Side-chain changes in a nanobody designed against a bacterial universal stress protein

The target is a bacterial universal stress protein, or possibly one domain of it. The site addressed by the nanobody combines a stretch of β-strand with neighbouring helices, and presents both charged and hydrophobic side chains. All structures and effects on binding described here are computed, not measured.

Target sequence: MSCEYENILVALDGSKGGEVALKEAIEVAKRNDAHLDVLRVMDLNSLEYGGAGIALDGEQIYEIEHDSEEYLLELRRKAIQEAGLKPEQIRVHLRFGNPKLVIVEDFQPEYENDLIIVGSTGKNFLQRLVVGSVAAYVIRSARCDVLVARTKEEDVKE

Starting nanobody: QVQLVESGGGSVQAGGSLRLSCAASGQISKFYRMGWFRQAPGKEREGVAALDVDQGFTYYADSVKGRFTVSLDNAKNTVYLQMNSLKPEDTALYYCAARSSLLGSPFNPDDYNYWGQGTQVTVSA

Predicted complex (target, then binder):
């Protein structure tokens, strides 16, 4: 059977939806014998880092970089050792910038990803799927296939 | 602090080969990425090849794919660029660069913290 996808991208945002998306991305990469790019985009102007107009000094930026790198490399190690990906299948990446623009306009074209996997954040009270703003933008704007990994209560508990 | 020293440049005829070396010395921390850039007279500096040290991935500019190979000797803290089937358009000053984090693109020079002084490669027709 021929593989459908060759270069898969999953972007991490630190949410449960992102973790579900990562698990799905690993399985899709295994099924397709595909390469997986795991991308963390950090927006240093976001409320997560004190919001726009808050200056971070070089030591603060270094600590943010370092913590993010350790996290990404540990994710890669686990994907190889525990989930069975080959080392040549999985790369981890760190970027600063606006996640929407970095994913769709910079990263995906550079790495030629043919599938982007995003997560949902759950369902609203009408049982309708809800995704975050970055995921919604990727769904609307990406120039490749997009897969939405659905968050389930059972997945969160386990 | 950290010094990067290139060597191995020189003059060759088209079709020839050269092997560049870049030795890292000083207080050597873990480098996550090492790369080669080049700059021809009147042109902007461009990425040639790069290596993600911890992850083992290599990257090549389209103009050199299949002809150039980047590799690392951890025991000697030395990165190499093997250049085969050289063309006159490969003539340039070649720079070694390194980054101590995963941040950034392999071919954006602004994403590299450490730079060597450069070694000249001249390829005659």
């Amino acid at each position: 059977m021929s593989c459908e996808y060759e270069n898969i991208l999953v972007a991490l945002d630190g949410s449960k939806g992102g973790e579900v998306a990562l698990k799905e991305a690993i399985e899709v990469a295994k099924r397709n014998d595909a390469h997986l790019d795991v991308l963390r985009v950090m927006d240093l102007n976001s409320l997560e880092y004190g919001g726009a107009g808050i200056a971070l000094d070089g030591e603060q930026i270094y600590e943010i970089e370092h913590d993010s790198e350790e996290y990404l490399l540990e994710l890669r190690r686990k994907a190889i050792q525990e989930a069975g990906l080959k080392p040549e299948q999985i790369r981890v990446h760190l970027r600063f910038g606006n996640p929407k623009l970095v994913i769709v306009e910079d990263f995906q074209p550079e790495y030629e990803n043919d599938l982007i996997i995003v997560g949902s954040t759950g369902k609203n009270f009408l049982q309708r799927l809800v995704v975050g703003s970055v995921a919604a933008y990727v769904i609307r704007s990406a120039r490749c296939d997009v897969l939405v990994a659905r968050t389930k209560e059972e997945d969160v508990k386990e | 602090q950290v010094q990067l020293v290139e060597s191995g440049g020189g003059s060759v005829q088209a079709g020839g080969s050269l092997r560049l070396s870049c030795a890292a010395s000083g207080q050597i921390s873990k480098f996550y990425r090492m790369g080669w850039f080049r700059q021809a007279p009147g042109k902007e500096r461009e990425g040639v090849a790069a290596l993600d040290v911890d992850q083992g991935f290599t990257y090549y500019a389209d103009s050199v794919k299949g002809r150039f190979t980047v590799s690392l000797d951890n025991a000697k803290n030395t990165v190499y660029l093997q250049m085969n089937s050289l063309k006159p358009e490969d003539t340039a000053l070649y720079y070694c660069a390194a980054r101590s984090s995963l941040l950034g693109s392999p071919f954006n020079p602004d994403d590299y913290n450490y730079w060597g002084q450069g070694t000249q490669v001249t390829v005659s027709a």

Residues are numbered sequentially along each chain, without an antibody numbering scheme. In the starting model, the nanobody's CDR3 runs along target strand residues L94 to F96 and reaches the helical glutamates E65, E69 and E110. CDR2 meets target R76 and residues E88 to V92, while Y32 in CDR1 rests against target L73. Each mutant is compared with the parent sequence, meaning the best design up to that point, and every change is in the nanobody.

Mutant 1. L102M/P106K, both in CDR3, is predicted to stabilize the complex. L102 touches target E69 and L73. Methionine keeps these contacts and the backbone hydrogen bond to E69, and its flexible, unbranched chain also reaches L72, V92, H93 and L94, between helix and strand. P106 only grazes target E110 and Y111, whereas lysine lies against both and hydrogen-bonds with E110. Nanobody Y32 trades target L73 for a hydrogen bond to the V92 backbone, and nanobody Q55 loses its backbone bond to R76. This comparison cannot divide the credit between the changes; both enter the parent sequence.

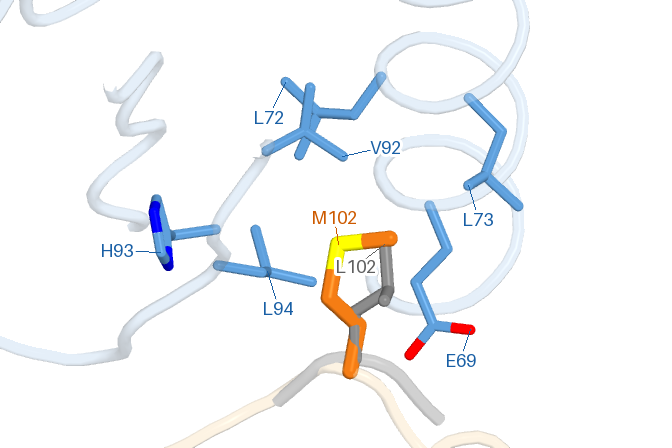
L102M beside target E69, L72, L73 and V92 to L94, with the old side chain in gray, the new one in orange and target residues in blue. Each close-up shows one of several predicted models, with close polar atoms joined by dashes; the text goes by what most predictions agree on, which may be fewer bonds.

Mutant 2. With S101D in CDR3, the nanobody is far less likely to bind, by the model. The parent's serine hydrogen-bonds to target E65 and E69, but the mutant cannot be placed reliably on the target. Repulsion between the aspartate and these glutamates is the probable cause, and the change is dropped.

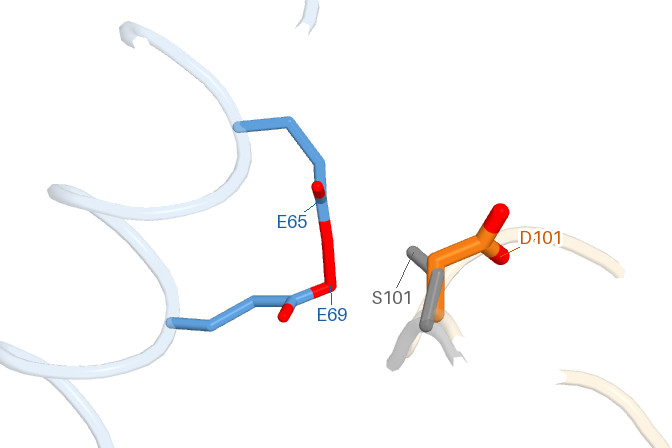
S101D with target E65 and E69.

Mutant 3. Predicted affinity falls sharply with G104T. This CDR3 glycine uses its backbone to hydrogen-bond with target R95 and with the backbone of L94. Threonine retains only the bond to R95, and nanobody K106 loses its bond to the E110 backbone. A β-branched side chain plausibly keeps the loop from lying close along the strand, so glycine stays.

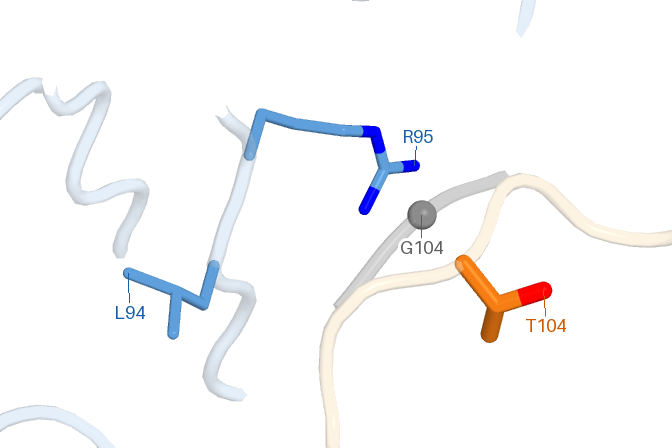
G104T with target L94 and R95.

Mutant 4. K106A is expected to be a much weaker binder. Alanine has none of the lysine's contacts with target E110 and Y111, and the backbone bond between nanobody G104 and target L94 also disappears. Extra contacts from nanobody Q55 to target L73, R76 and R91 do not compensate. The lysine, which is retained, appears to anchor this end of CDR3.

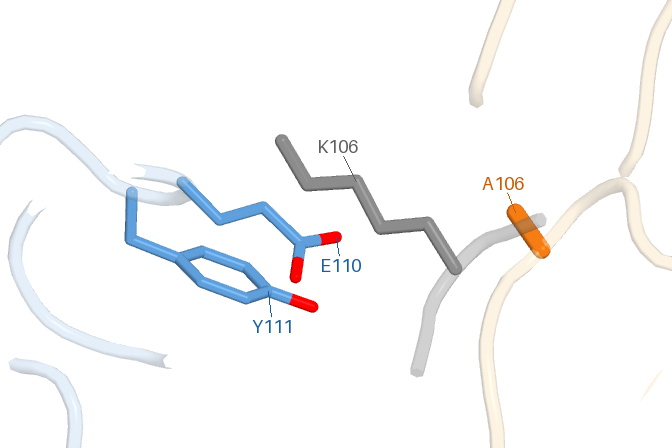
K106A with target E110 and Y111.

Mutant 5. S101R raises the predicted affinity. The serine's hydrogen bonds to target E65 and E69 give way to a salt bridge with E65. Together with the aspartate result, this suggests that the acidic helix face rewards a positive charge and repels a negative one. R101 joins the parent sequence.

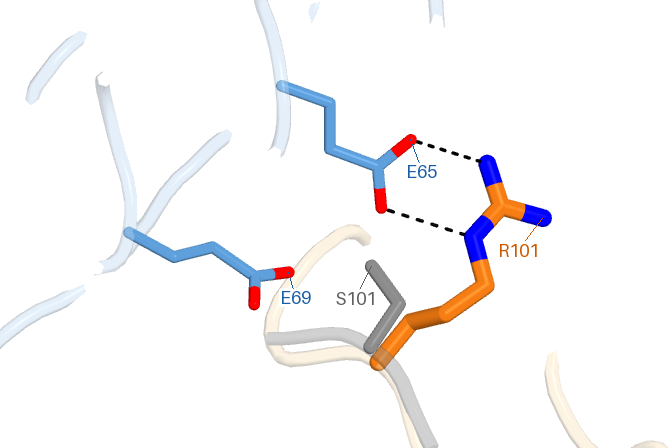
S101R with target E65 and E69.

Mutant 6. G104L is predicted to destabilize the complex severely. Where glycine bonds to target L94 and R95, leucine leaves the nanobody without a dependable binding mode. As with threonine, there seems to be too little room for a side chain against the strand, and the change is rejected.

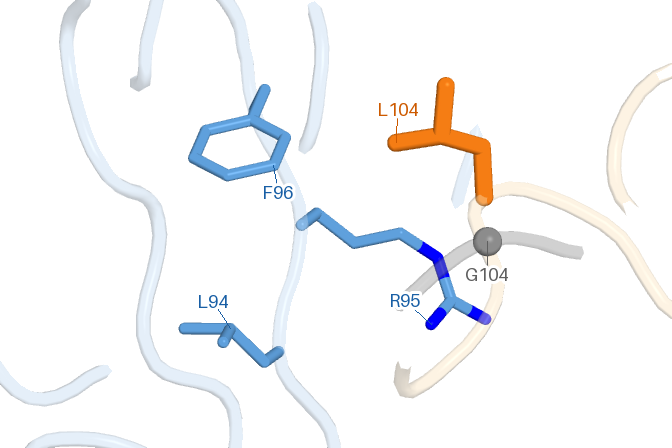
G104L with target L94, R95 and F96.

Mutant 7. M102L/K106R is less likely to bind, by the model. Leucine gives up the methionine's contacts with target L73 and H93 and its backbone bond to E69. Arginine preserves the lysine's interactions and adds a salt bridge to target E110, but also brings its positive charge near target R91. Either change could contribute to the loss, and neither is kept.

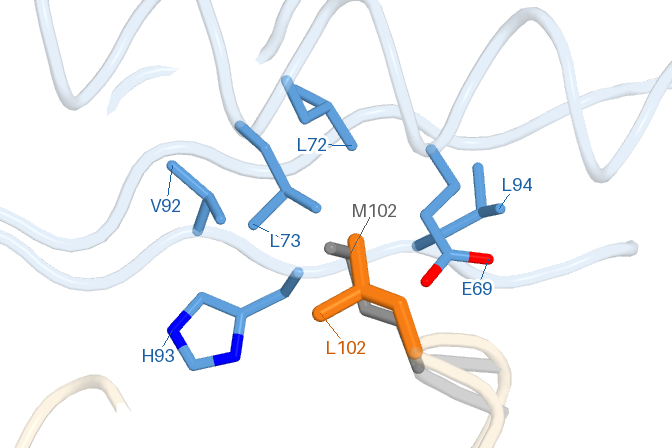
M102L with target E69, L72, L73 and V92 to L94.

Mutant 8. Y32N, in CDR1, lowers the predicted affinity. Tyrosine hydrogen-bonds to the backbone of target V92, whereas the shorter asparagine makes no lasting contact. Nanobody Q55 takes up a bond to that backbone, and nanobody Y59 and R101 gain contacts with target Y111 and E65, respectively. These apparently cannot replace the tyrosine, which remains in the parent sequence.

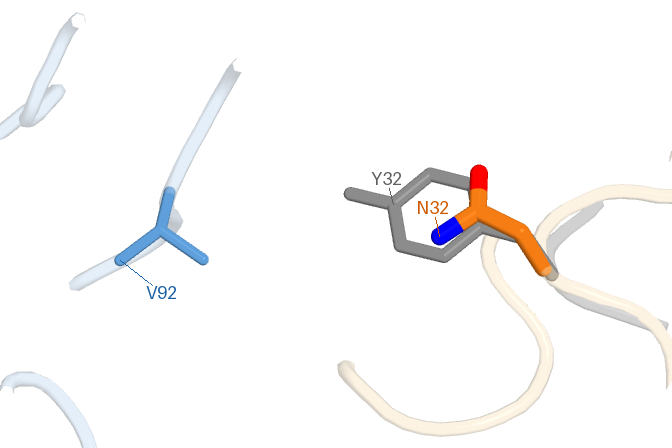
Y32N with target V92.

Mutant 9. S105G, in CDR3, is expected to be a weaker binder. Serine and glycine alike only brush target R95 and E110, and nanobody Q55 even gains a hydrogen bond to the V92 backbone. The contacts do not explain the loss, although a glycine next to G104 may leave the loop too flexible. Serine is retained.

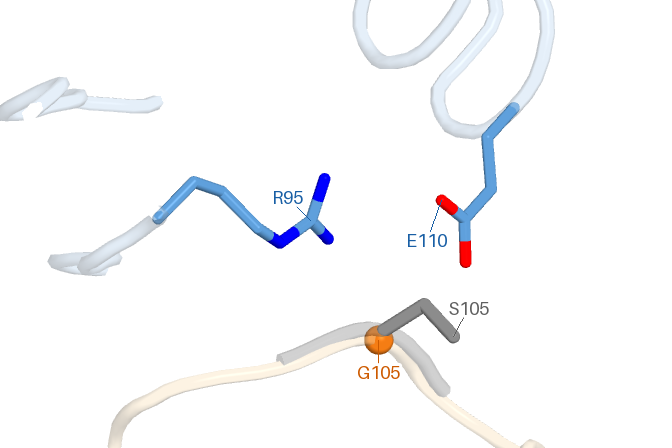
S105G with target R95 and E110.

Mutant 10. On its own, M102L is predicted to destabilize the complex. Leucine still touches target E69, L72, V92 and L94, but loses L73, H93 and the backbone bond to E69. With the change now isolated, the longer methionine appears to fill the space between helix and strand better, and it stays.

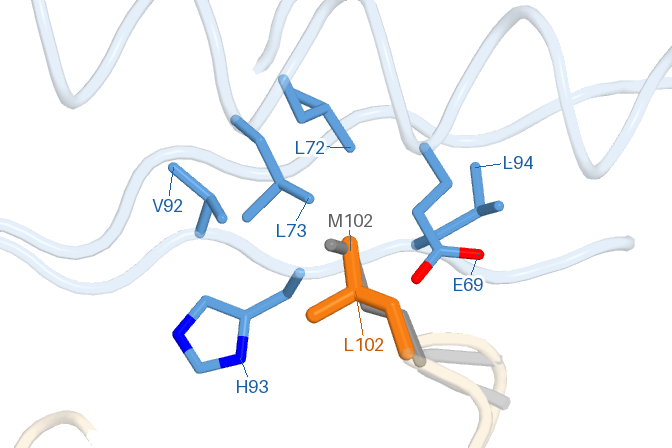
M102L between target helix residues E69, L72 and L73 and strand residues V92 to L94.

Mutant 11. For Y32G/G104S, predicted affinity falls. G32 loses the tyrosine's bond to target V92. S104 touches target H93 and hydrogen-bonds to R95 and Y111, but lacks the glycine's backbone bond to L94. Nanobody M102 and L103 lose contact with target L94 and R95, respectively, while CDR2 gains contacts with L73 and V92. The pattern suggests a displaced CDR3, though the effects of the two changes cannot be separated. Both are dropped.

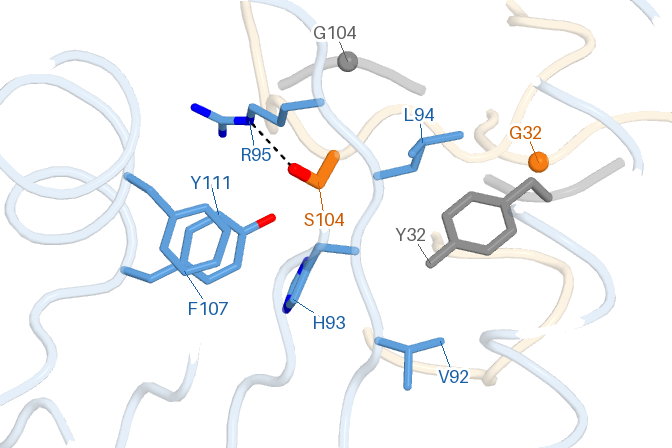
Y32G/G104S with target V92 to R95, F107 and Y111.

Mutant 12. By the model, F57R/G104E is much less likely to bind. In the parent, F57 of CDR2 covers target E88, I90 and R91, and G104 bonds to the strand, but no reliable arrangement emerges for the mutant. Arginine removes an aromatic surface and could repel target R91. However, other side chains at 104 are very damaging by themselves, so the effect of F57R is unknown. The parent sequence stands.

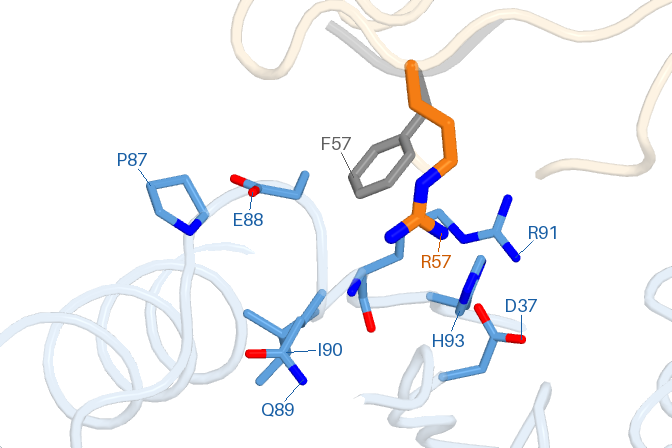
F57R, with the mutant laid onto the earlier design's pose, near target P87 to R91 and H93.

Mutant 13. Q55M, in CDR2, is expected to be a stronger binder. Glutamine both touches and hydrogen-bonds to target R76, whereas methionine only touches it, so the contacts alone do not account for the gain. A nonpolar side chain may suit the aliphatic part of the arginine and cost less to remove from water. M55 is carried into the parent sequence.

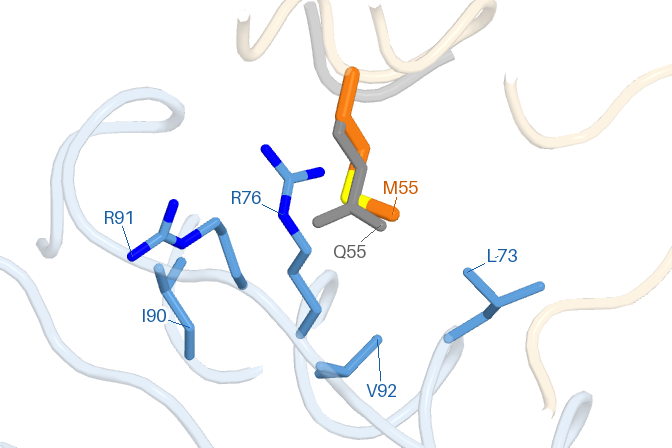
Q55M with target L73, R76 and I90 to V92.

Mutant 14. K106R alone produces a steep fall in predicted affinity. Arginine still lies against target E110 and Y111 and forms a salt bridge with E110, and nanobody Y59 gains contact with Y111. However, the hydrogen bond to the E110 backbone is lost, and the arginine again approaches target R91. That repulsion, seen in both arginine mutants, may outweigh the salt bridge. Lysine is kept.

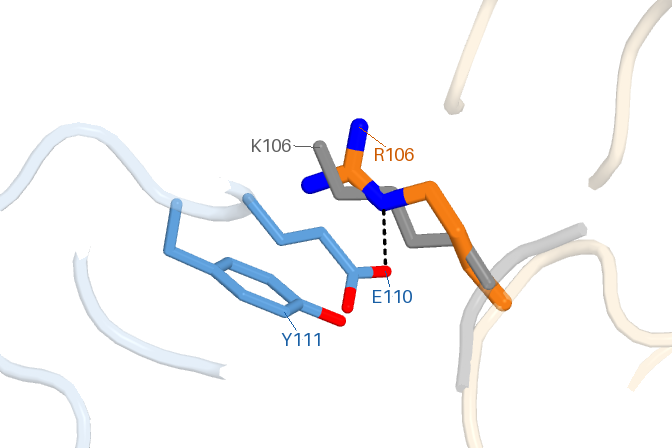
K106R with target E110 and Y111.

Mutant 15. S105Y is predicted to destabilize the complex. Unlike the lightly engaged serine, tyrosine rests against target R95 and D106 and hydrogen-bonds to the latter. Meanwhile, the nanobody's K106 loses its bond to the backbone of target E110. The ring may gain its contacts at the expense of the neighbouring anchor, and it is not adopted.

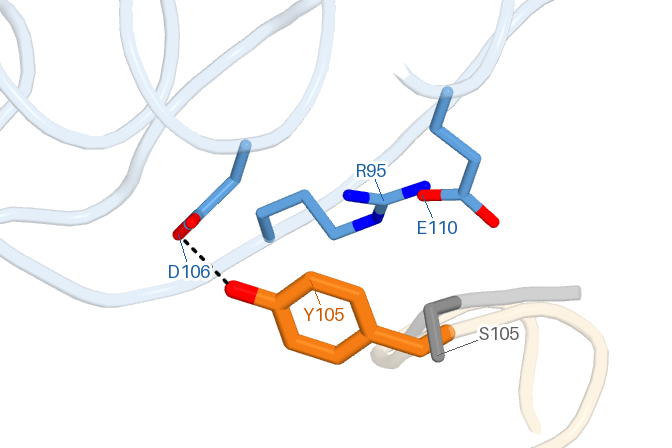
S105Y with target R95, D106 and E110.

Mutant 16. G104D/S105W is expected to be a far weaker binder. Aspartate keeps the backbone bond to target R95 and adds a hydrogen bond to Y111, but forfeits the bond to L94. Tryptophan lies against target R95 and D106, and nanobody M55 gains contact with V92. Losing the L94 bond fits the earlier results at 104, although the tryptophan may share responsibility. Neither change is retained.

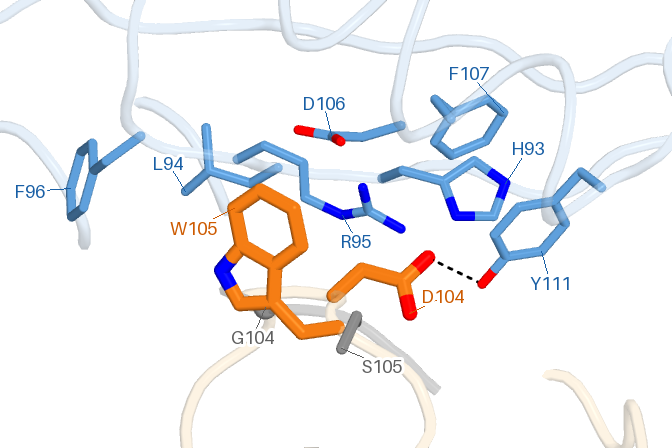
G104D/S105W with target H93 to F96, D106, F107 and Y111.

Mutant 17. M102Y makes the nanobody far less likely to bind, by the model. Methionine nestles between the target's helix and strand, whereas the tyrosine mutant yields no trustworthy placement. A broad, rigid ring with a polar tip probably cannot fit this largely hydrophobic space, and the change is rejected.

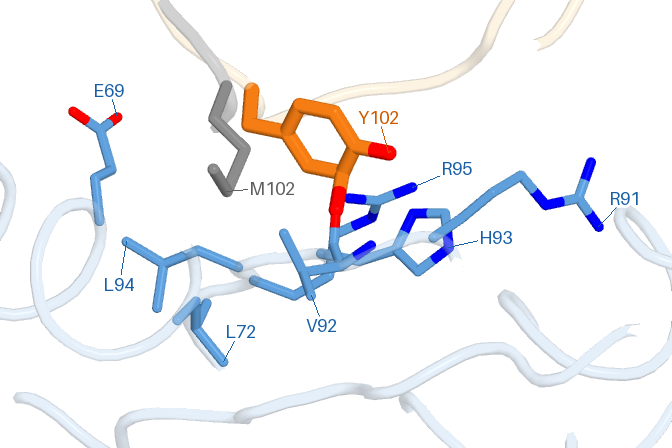
M102Y with target E69, L72 and R91 to R95.

Mutant 18. When M102L is made in the parent carrying M55, predicted affinity again falls. This time leucine keeps the backbone bond to target E69 but still misses L73 and H93. The lost side-chain contacts are thus the more consistent explanation for the preference for methionine, which remains.

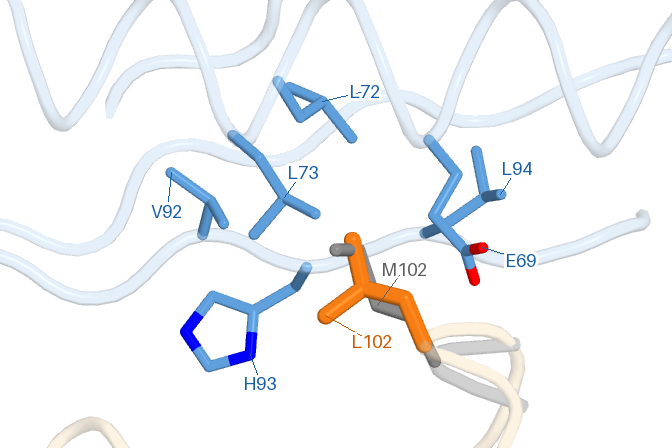
M102L with target E69, L72, L73, V92, H93 and L94.

The best design overall is mutant 13, which carries Q55M/S101R/L102M/P106K relative to the start. It is predicted to be a much stronger binder than the starting nanobody, and its interface is modelled with confidence.

Final nanobody: QVQLVESGGGSVQAGGSLRLSCAASGQISKFYRMGWFRQAPGKEREGVAALDVDMGFTYYADSVKGRFTVSLDNAKNTVYLQMNSLKPEDTALYYCAARSRMLGSKFNPDDYNYWGQGTQVTVSA

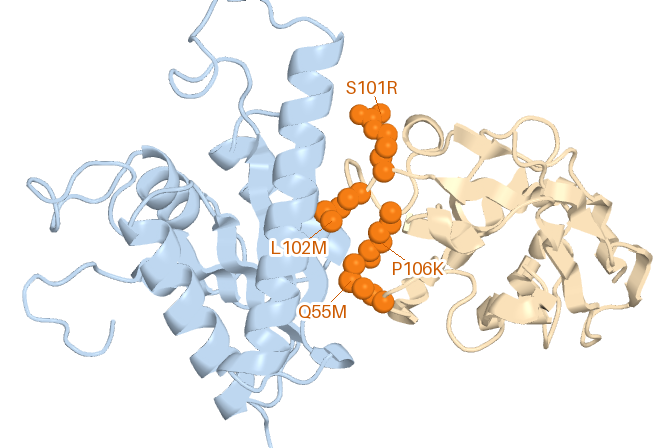
The whole final complex, with the target in pale blue, the nanobody in pale orange and the side chains that differ from the start as orange spheres.

Against this target, the predictions favor an interface carried mainly by CDR3. Nanobody position 101 prefers arginine facing the acidic E65, and 102 a flexible methionine between the helix bearing L72 and L73 and the strand from V92 to L94. Glycine at 104 allows backbone pairing with target L94, serine outperforms both smaller and larger replacements at 105, and lysine at 106 holds target E110 and Y111. Outside CDR3, the models prefer tyrosine at 32, reaching the V92 backbone, and methionine at 55, against R76. Nanobody L103, F57 and Y59 also cover the target strand, but none is tested alone. Framework D62 lies near the like-charged target E112, with untested consequences.

The predictions disfavor an acid at 101, leucine or tyrosine at 102, every side chain tried at 104, an aromatic ring at 105, and alanine or arginine at 106. Additional hydrogen bonds or salt bridges do not by themselves improve the modelled binding; the favored designs keep CDR3 close along the strand and match its charges to those of the surrounding target surface.